# Reshaping a nanobody against a blue copper domain protein

The target is a blue (type 1) copper domain-containing protein from an unclassified Imperialibacter. The site consists mainly of beta strands and neighboring loops.

Target sequence: MILLLTLAVLNSCSDEKKEPPPTAVGHESIGESIDPTQTDSALRNTDTYHTVVIRQMEFSPAELKVNKGDTIAWINQDITEHDITELNEEKWSSSKLPAGASWSMVVSEGADYYCSIHVVMKGKLIIE

Starting nanobody: QVQLVESGGGLVQAGGSLRLSCAVSGRTFNILSVGWFRQAPGKEREFVATIIPINDKTLYADSVKGRFTISRDTAKNMVFLQMNSLKIEDTALYYCAVSRQFIDGRPMSESTVDYWGQGTQVTVSS

Structure prediction before any mutation:
Amino acid sequence: MILLLTLAVLNSCSDEKKEPPPTAVGHESIGESIDPTQTDSALRNTDTYHTVVIRQMEFSPAELKVNKGDTIAWINQDITEHDITELNEEKWSSSKLPAGASWSMVVSEGADYYCSIHVVMKGKLIIE
Amino acid sequence: QVQLVESGGGLVQAGGSLRLSCAVSGRTFNILSVGWFRQAPGKEREFVATIIPINDKTLYADSVKGRFTISRDTAKNMVFLQMNSLKIEDTALYYCAVSRQFIDGRPMSESTVDYWGQGTQVTVSS
């Protein structure tokens, strides 16, 4: 019964910055820091925001568990174009997604989806 | 359906400032990239600035870099273009544009624009 307490404690370490950097600095973020190799900062996953990467003719992850209202972002890291199309009735589609492009949607229901340009590339959104 | 309404244009003396606003309707503001374009009389429309939805990263045309700042307020579905140190060459009709696609690090392409605003006039006088 004693351990319960200590847990709430540390949350006060708020390094809450937000003292914006003296911006303007053209800083950070000024364009060039968006490097595909720094995907973690640009493709971060959270409880309500999920990233699916397209590369090597696959969606990764191929199955993704999400809740209604979450955002899913796809980024095409292949050299060829793809799309993201709902499989059964084509209720939604990204249209052509060229190499390097990103596309997002807000989830309303589970879905099977695929790339309509390339064969057996398939993915699945599972509502929890 | 997304609708865009620009405002904030007007007449200003060279060296002055203006702030343009773009109100974006619809349920998908949080997933849209937003760009500003401009068209001076007799010229082709050109890219000015964009902000992408994932991390609010911005990109500017060289001609406005350091003078213009794009920003957005997600709670109000608003995008802004702060224009400082205005020059006569900045005189143009300014358009807000949105797209569900973007390529990080590259200007918004007119061919990927899903919706255009009607434009707001900015006139810079000497």
């Amino acid at each position: 019964m004693i351990l319960l307490l200590t847990l709430a404690v540390l949350n006060s370490c708020s390094d809450e910055k937000k003292e914006p950097p003296p911006t303007a600095v053209g800083h950070e973020s000024i364009g060039e820091s968006i490097d595909p190799t720094q995907t973690d900062s640009a493709l971060r996953n959270t409880d309500t925001y999920h990233t699916v990467v397209i590369r090597q003719m696959e969606f990764s992850p191929a199955e993704l568990k999400v809740n209604k209202g979450d955002t899913i972002a796809w980024i095409n890291q292949d050299i060829t174009e793809h799309d993201i199309t709902e499989l059964n009735e084509e209720k939604w589609s990204s249209s052509k997604l060229p190499a390097g492009a990103s596309w997002s949607m807000v989830v309303s229901e589970g879905a099977d989806y695929y790339c309509s340009i390339h064969v057996v590339m398939k993915g699945k959104l599972i509502i929890e | 359906q997304v609708q865009l309404v620009e405002s904030g244009g007007g007449l200003v003396q060279a060296g002055g400032s203006l702030r343009l606003s773009c109100a974006v309707s619809g349920r998908t503001f949080n997933i849209l990239s937003v760009g500003w374009f401009r068209q001076a009389p007799g010229k082709e429309r050109e890219f000015v600035a964009t902000i992408i939805p994932i991390n609010d990263k911005t990109l500017y045309a060289d001609s406005v870099k350091g003078r213009f700042t794009i920003s957005r307020d997600t709670a109000k579905n608003m995008v802004f273009l702060q224009m400082n140190s205005l020059k006569i060459e900045d005189t143009a009709l300014y358009y807000c544009a949105v797209s569900r696609q973007f390529i990080d690090g590259r200007p918004m392409s007119e061919s990927t624009v899903d919706y255009w605003g009607q434009g707001t006039q900015v006139t810079v006088s000497s």

Numbering is sequential along each chain, and all replacements are in the binder. Every structure and binding effect here is computed rather than measured.

## Ile31 to Asn, Ile52 to Leu, Phe102 to Asn

Binder Ile31 touches target Ser104, Ile52 has no steady contact, and Phe102 meets target Ser102 through packing and a backbone hydrogen bond. Does binding survive these replacements intact?

No, predicted binding weakens sharply, with no reliable pose. Losing two hydrophobic side chains may be responsible.

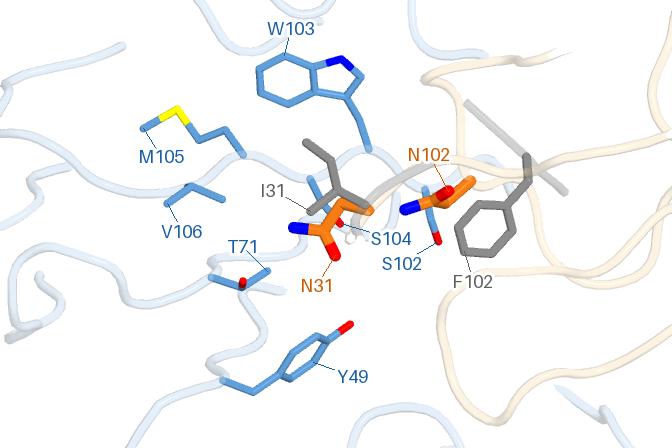
Ile31 to Asn and Phe102 to Asn near target Ser102 and Ser104, with old side chains gray, new ones orange and target residues blue. Each close-up shows one of several predicted models, with close polar atoms joined by dashes; the text goes by what most predictions agree on, which may be fewer bonds.

## Asn55 to Ile

Binder Asn55, in CDR2, has no steady contact. Which way does affinity move with isoleucine?

Upward, in the prediction, and this mutant is carried forward. Ile55 rests against target Ala42 and Leu43, plausibly a good hydrophobic match. The pose shifts, moving binder Ile31 from target Ser104 to Thr71 and Val106.

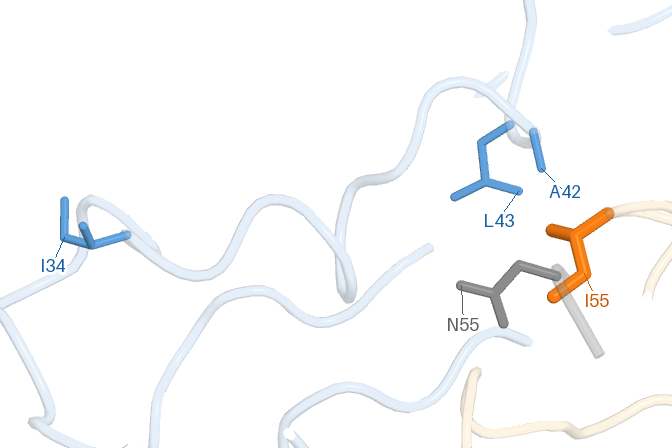
Asn55 to Ile near target Ala42 and Leu43.

## Asn30 to Val, Ile55 to Ser, Phe102 to Trp

Binder Asn30 lacks steady contacts, Ile55 touches target Ala42 and Leu43, and Phe102 pairs with target Ser102. Would these replacements compromise the hold?

Unlikely; the modelled hold tightens, making this the best design so far. Trp102 keeps the backbone bond and spreads across target Ser102, Trp103 and Ser104. In a shifted pose, Val30 grazes target Thr71 and Ser55 grazes target Ser41. The larger ring may help, though this mutant cannot isolate it.

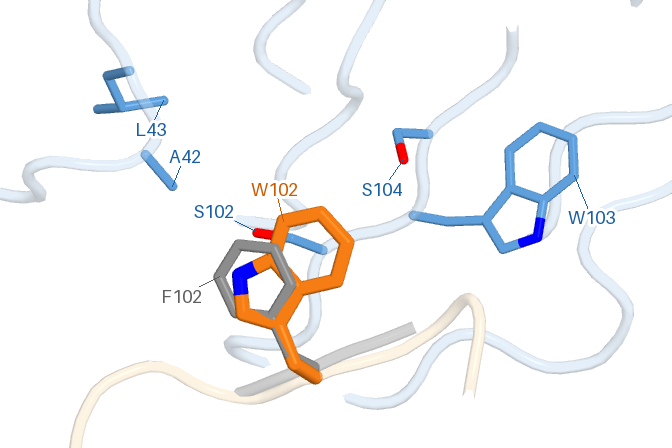
Phe102 to Trp near target Ser102, Trp103 and Ser104.

## Arg100 to Leu, Ile103 to Arg, Asp104 to Leu

In CDR3, Arg100 lies against target Trp103 and hydrogen-bonds to the target's Ser104 backbone. Ile103 covers target Gly100 and Ala101, while Asp104 lacks steady contacts. Do these replacements strengthen binding?

No, predicted binding gets much weaker. Leu100 loses the hydrogen bond, Arg103 retains only target Ala101, and Leu104 merely brushes the target. Reduced packing probably contributes.

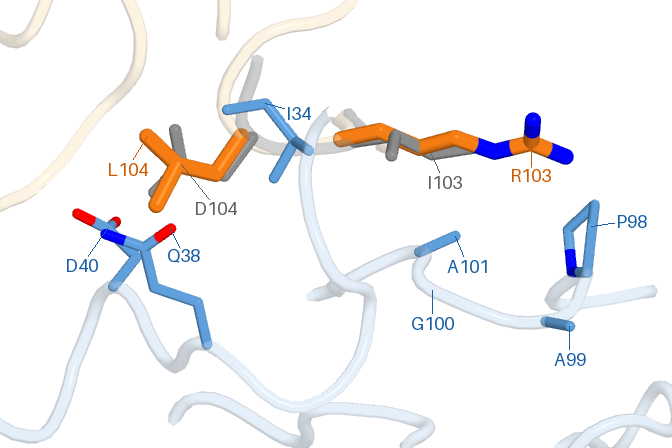
Ile103 to Arg and Asp104 to Leu near target Ile34 and Ala101.

## Trp102 to Phe

Binder Trp102 spans target Ser102 through Ser104. Can phenylalanine out-bind it?

No, it is predicted to fall short. In a different pose, Phe102 keeps the backbone bond but touches only target Ser102. This lone replacement suggests that tryptophan's broader ring covers the strand better.

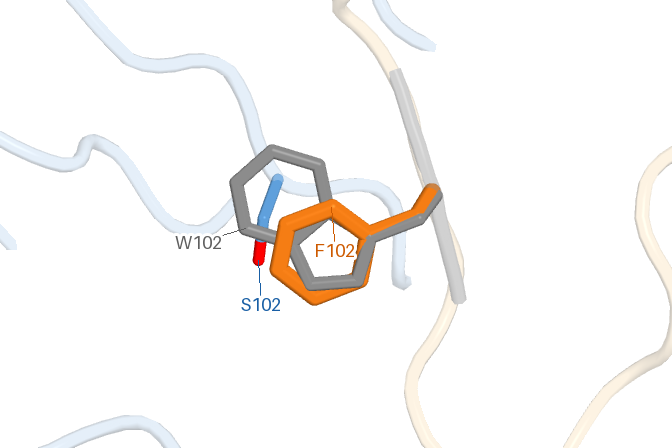
Trp102 to Phe beside target Ser102.

## Ser55 to Val, Arg100 to Trp, Asp104 to Trp

Binder Ser55 grazes target Ser41, Arg100 engages target Trp103 and Ser104, and Asp104 has no steady partner. Does binding survive these replacements?

No, computed binding drops steeply, leaving no dependable pose. Two more bulky rings may crowd CDR3.

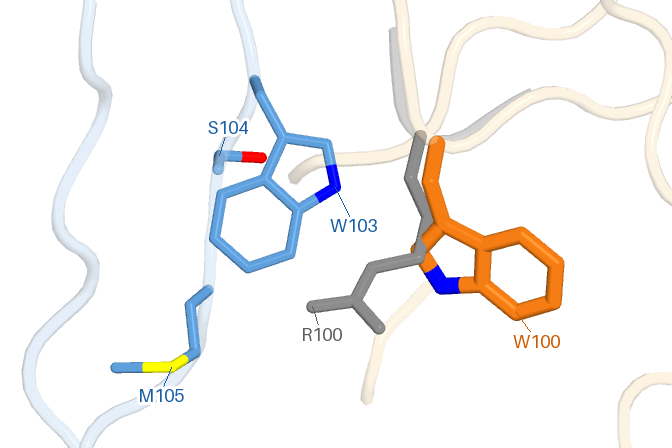
Arg100 to Trp near target Trp103 and Ser104.

## Val30 to Thr, Ile103 to Tyr, Asp104 to Asn

Binder Val30 brushes target Thr71, Ile103 covers target Gly100 and Ala101, and Asp104 lacks steady contacts. Which direction does affinity take?

Far downward, by prediction. Tyr103 keeps isoleucine's partners, Thr30 and Asn104 touch nothing steadily, and a shift brings binder Trp102 against target Ala73. These contacts do not explain the loss.

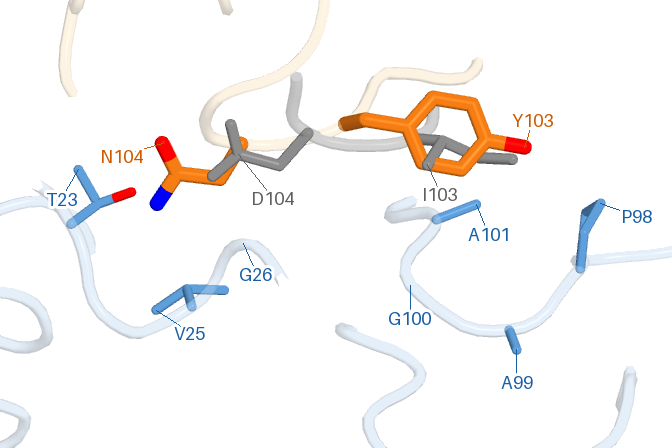
Ile103 to Tyr and Asp104 to Asn near target Gly100 and Ala101.

## Ile31 to Asn

In CDR1, Ile31 sits against target Ser104 and Met105, its backbone hydrogen-bonded to that serine. Would asparagine compromise the hold?

Yes, the predicted hold loosens. The pose changes, and Asn31 keeps the bond but loses the packing, suggesting that a nonpolar side chain fits better here.

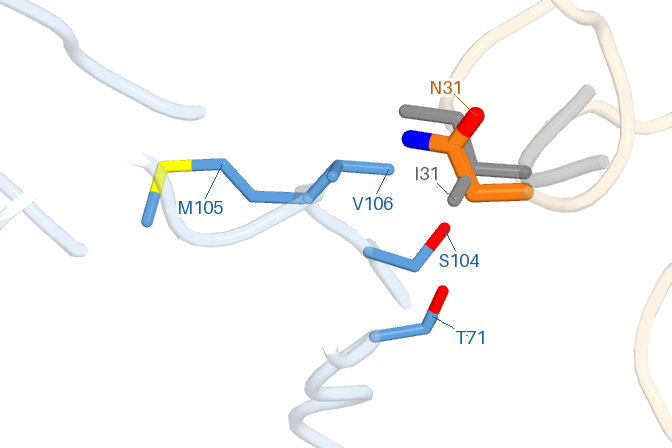
Ile31 to Asn near target Ser104 and Met105.

## Ser55 to Thr, Lys57 to Leu, Ile103 to Met

Binder Ser55 skims target Ser41, Lys57 has no steady partner, and Ile103 touches target Gly100 and Ala101. Do these replacements strengthen the grip?

No, modelled binding gets weaker. In a different pose, Met103 also reaches target Pro98, while Thr55 and Leu57 lack steady contacts. The cause is unclear.

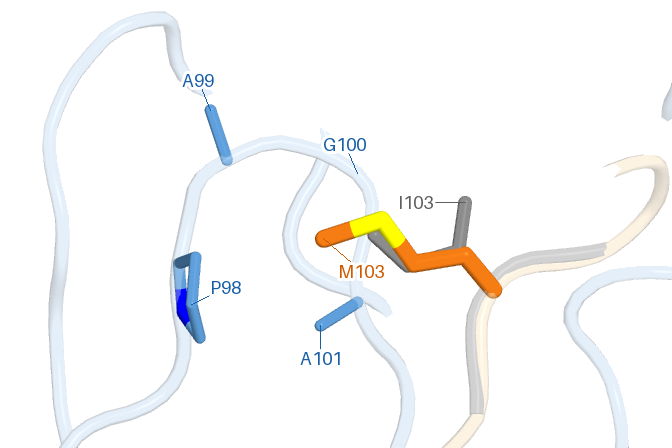
Ile103 to Met near target Pro98, Gly100 and Ala101.

## Ile31 to Pro, Ile54 to Leu, Asp104 to Gly

Binder Ile31 engages target Ser104 and Met105, Ile54 touches target Tyr49, and Asp104 lacks steady contacts. Can this mutant out-bind the best design so far?

No, its predicted binding falls far short, without a trustworthy pose. Proline lacks a backbone amide hydrogen and glycine adds flexibility, so either could unsettle a loop.

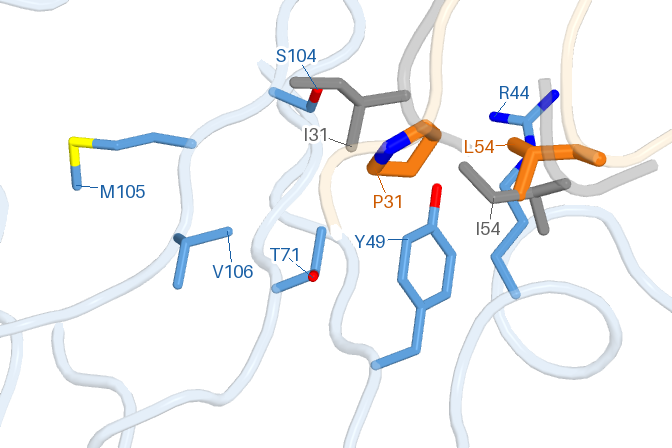
Ile31 to Pro and Ile54 to Leu near target Tyr49 and Ser104.

## Arg100 to Tyr, Gln101 to Leu, Asp104 to Glu

Binder Arg100 engages target Trp103 and Ser104. Gln101 touches target Leu97 and hydrogen-bonds to the target's Lys96 backbone, while Asp104 has no steady partner. Does binding come through intact?

No, it is expected to weaken greatly. In a different pose, Tyr100 pairs backbones with target Ser104 and Glu104 grazes target Gln38. Leu101 still touches target Leu97, but its side chain cannot hydrogen-bond, a possible cost.

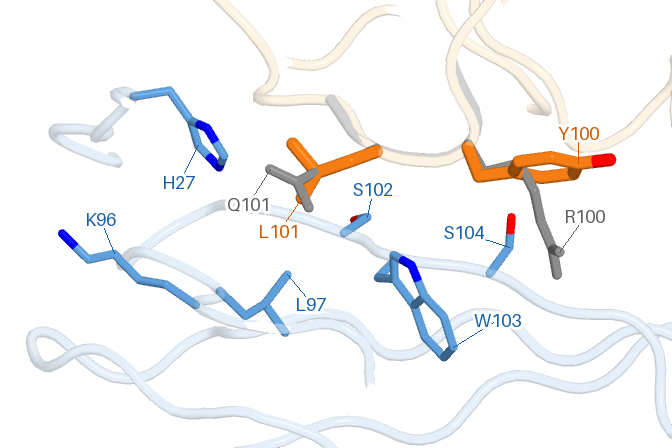
Arg100 to Tyr and Gln101 to Leu near target Lys96, Leu97 and Trp103.

## Ser55 to Leu, Lys57 to Asn, Trp102 to Glu

Binder Ser55 brushes target Ser41, Lys57 lacks steady contacts, and Trp102 covers target Ser102 through Ser104. Where does affinity move?

Steeply downward in the prediction, with the pose uncertain. Charged glutamate probably substitutes poorly for a broad ring.

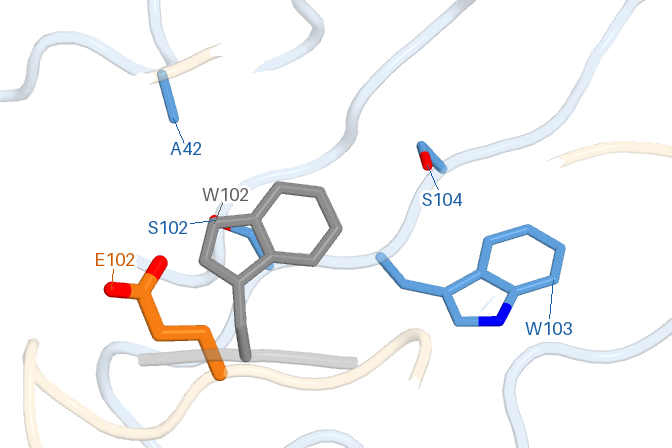
Trp102 to Glu near target Ser102 and Trp103.

## Arg100 to Met, Gln101 to His, Trp102 to Leu

These CDR3 residues together contact target Lys96, Leu97 and Ser102 through Ser104. Would replacing them compromise the hold?

Yes, severely, the prediction suggests, and no reliable pose emerges. Hydrogen bonding and ring packing may suffer together.

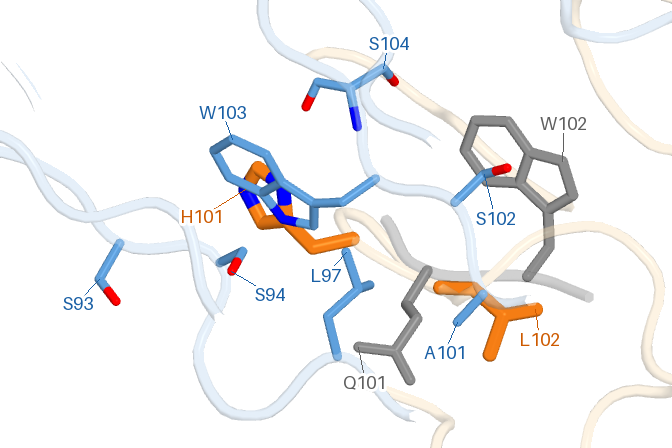
Gln101 to His and Trp102 to Leu near target Leu97 and Trp103.

## Ile54 to Val, Gln101 to Ser, Trp102 to Phe

Binder Ile54 meets target Tyr49, Gln101 meets target Lys96 and Leu97, and Trp102 spans target Ser102 through Ser104. Do these replacements strengthen binding?

No, computed binding is far weaker and the pose unresolved. All three side chains shrink and may no longer reach their partners.

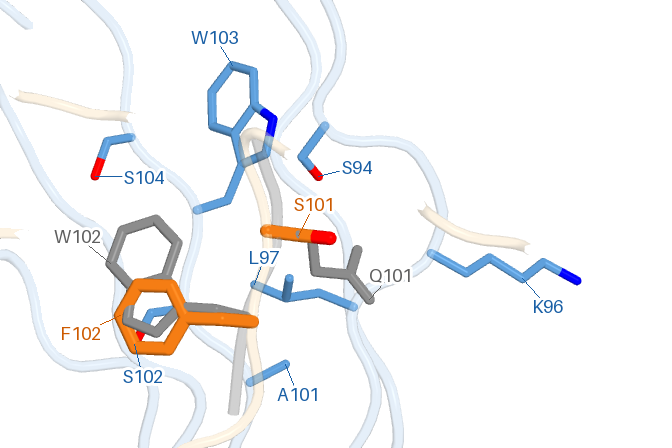
Gln101 to Ser and Trp102 to Phe near target Lys96 and Ser102.

## Lys57 to Gln, Arg100 to Phe, Trp102 to Leu

Binder Lys57 lacks steady contacts, while Arg100 and Trp102 share the target strand around Trp103. Can this mutant out-bind the best design so far?

No, it is predicted to fall far short, with no dependable pose. Losing tryptophan's ring plausibly contributes.

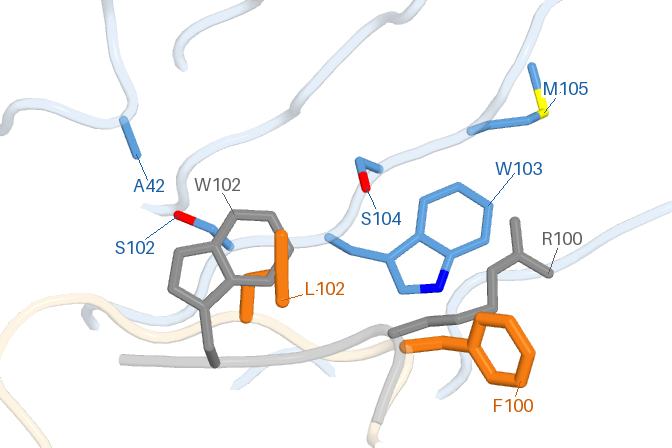
Arg100 to Phe and Trp102 to Leu near target Trp103 and Ser104.

## Phe29 to Tyr, Asp56 to Gly, Arg100 to Phe

Binder Phe29 and Asp56 lack steady contacts, while Arg100 engages target Trp103 and Ser104. Does binding survive these replacements intact?

Yes, predicted binding improves, and all three are kept. Tyr29 nestles against target Trp92 and Met105 and pairs backbones with target Val106. Gly56 has no steady partner, and Phe100 only skims the strand. As the pose shifts, binder Val30 reaches target Trp103, Ile31 pairs backbones with target Ser104, and Gln101 bonds to the target's Ser94 backbone. Closer CDR1 engagement may explain the gain, but no single replacement can take the credit.

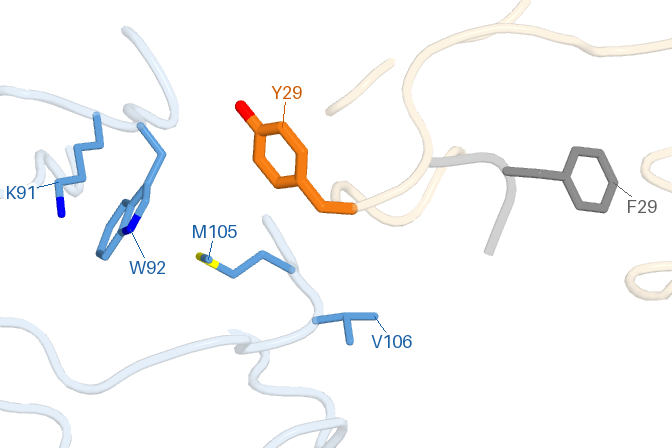
Phe29 to Tyr near target Trp92, Met105 and Val106.

## What this target wants

That mutant is the best overall, with far better predicted binding than the start. It carries Phe29 to Tyr, Asn30 to Val, Asn55 to Ser, Asp56 to Gly, Arg100 to Phe and Phe102 to Trp.

Final sequence: QVQLVESGGGLVQAGGSLRLSCAVSGRTYVILSVGWFRQAPGKEREFVATIIPISGKTLYADSVKGRFTISRDTAKNMVFLQMNSLKIEDTALYYCAVSFQWIDGRPMSESTVDYWGQGTQVTVSS

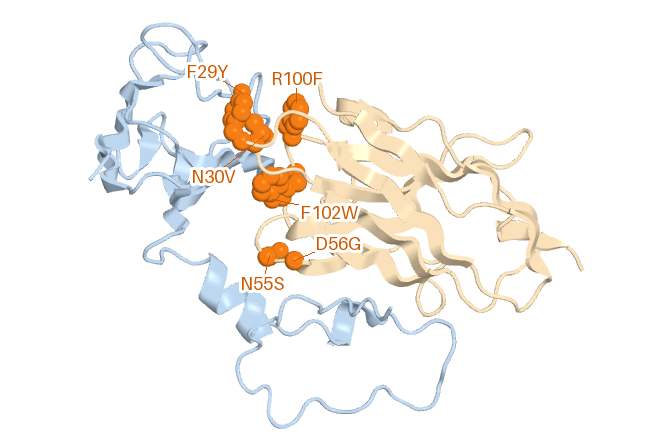
The final complex, with the target pale blue, the binder pale orange and side chains that differ from the start as orange spheres.

The predictions favor backbone hydrogen bonds along the target strand from Ser102 to Val106, surrounded by nonpolar packing. Single replacements support a broad aromatic ring at binder position 102 and a hydrophobic side chain at 31. The modelled interface also uses the binder's aromatic Tyr29, branched Val30, Ile54 and Ile103, and polar Gln101, though their evidence comes from combined replacements.

The predictions discourage shrinking binder Trp102 or making Ile31 polar. Every mutant replacing binder Gln101, Ile103 or Asp104 also fares worse, always alongside other changes, so even Asp104, with no steady contact, deserves caution.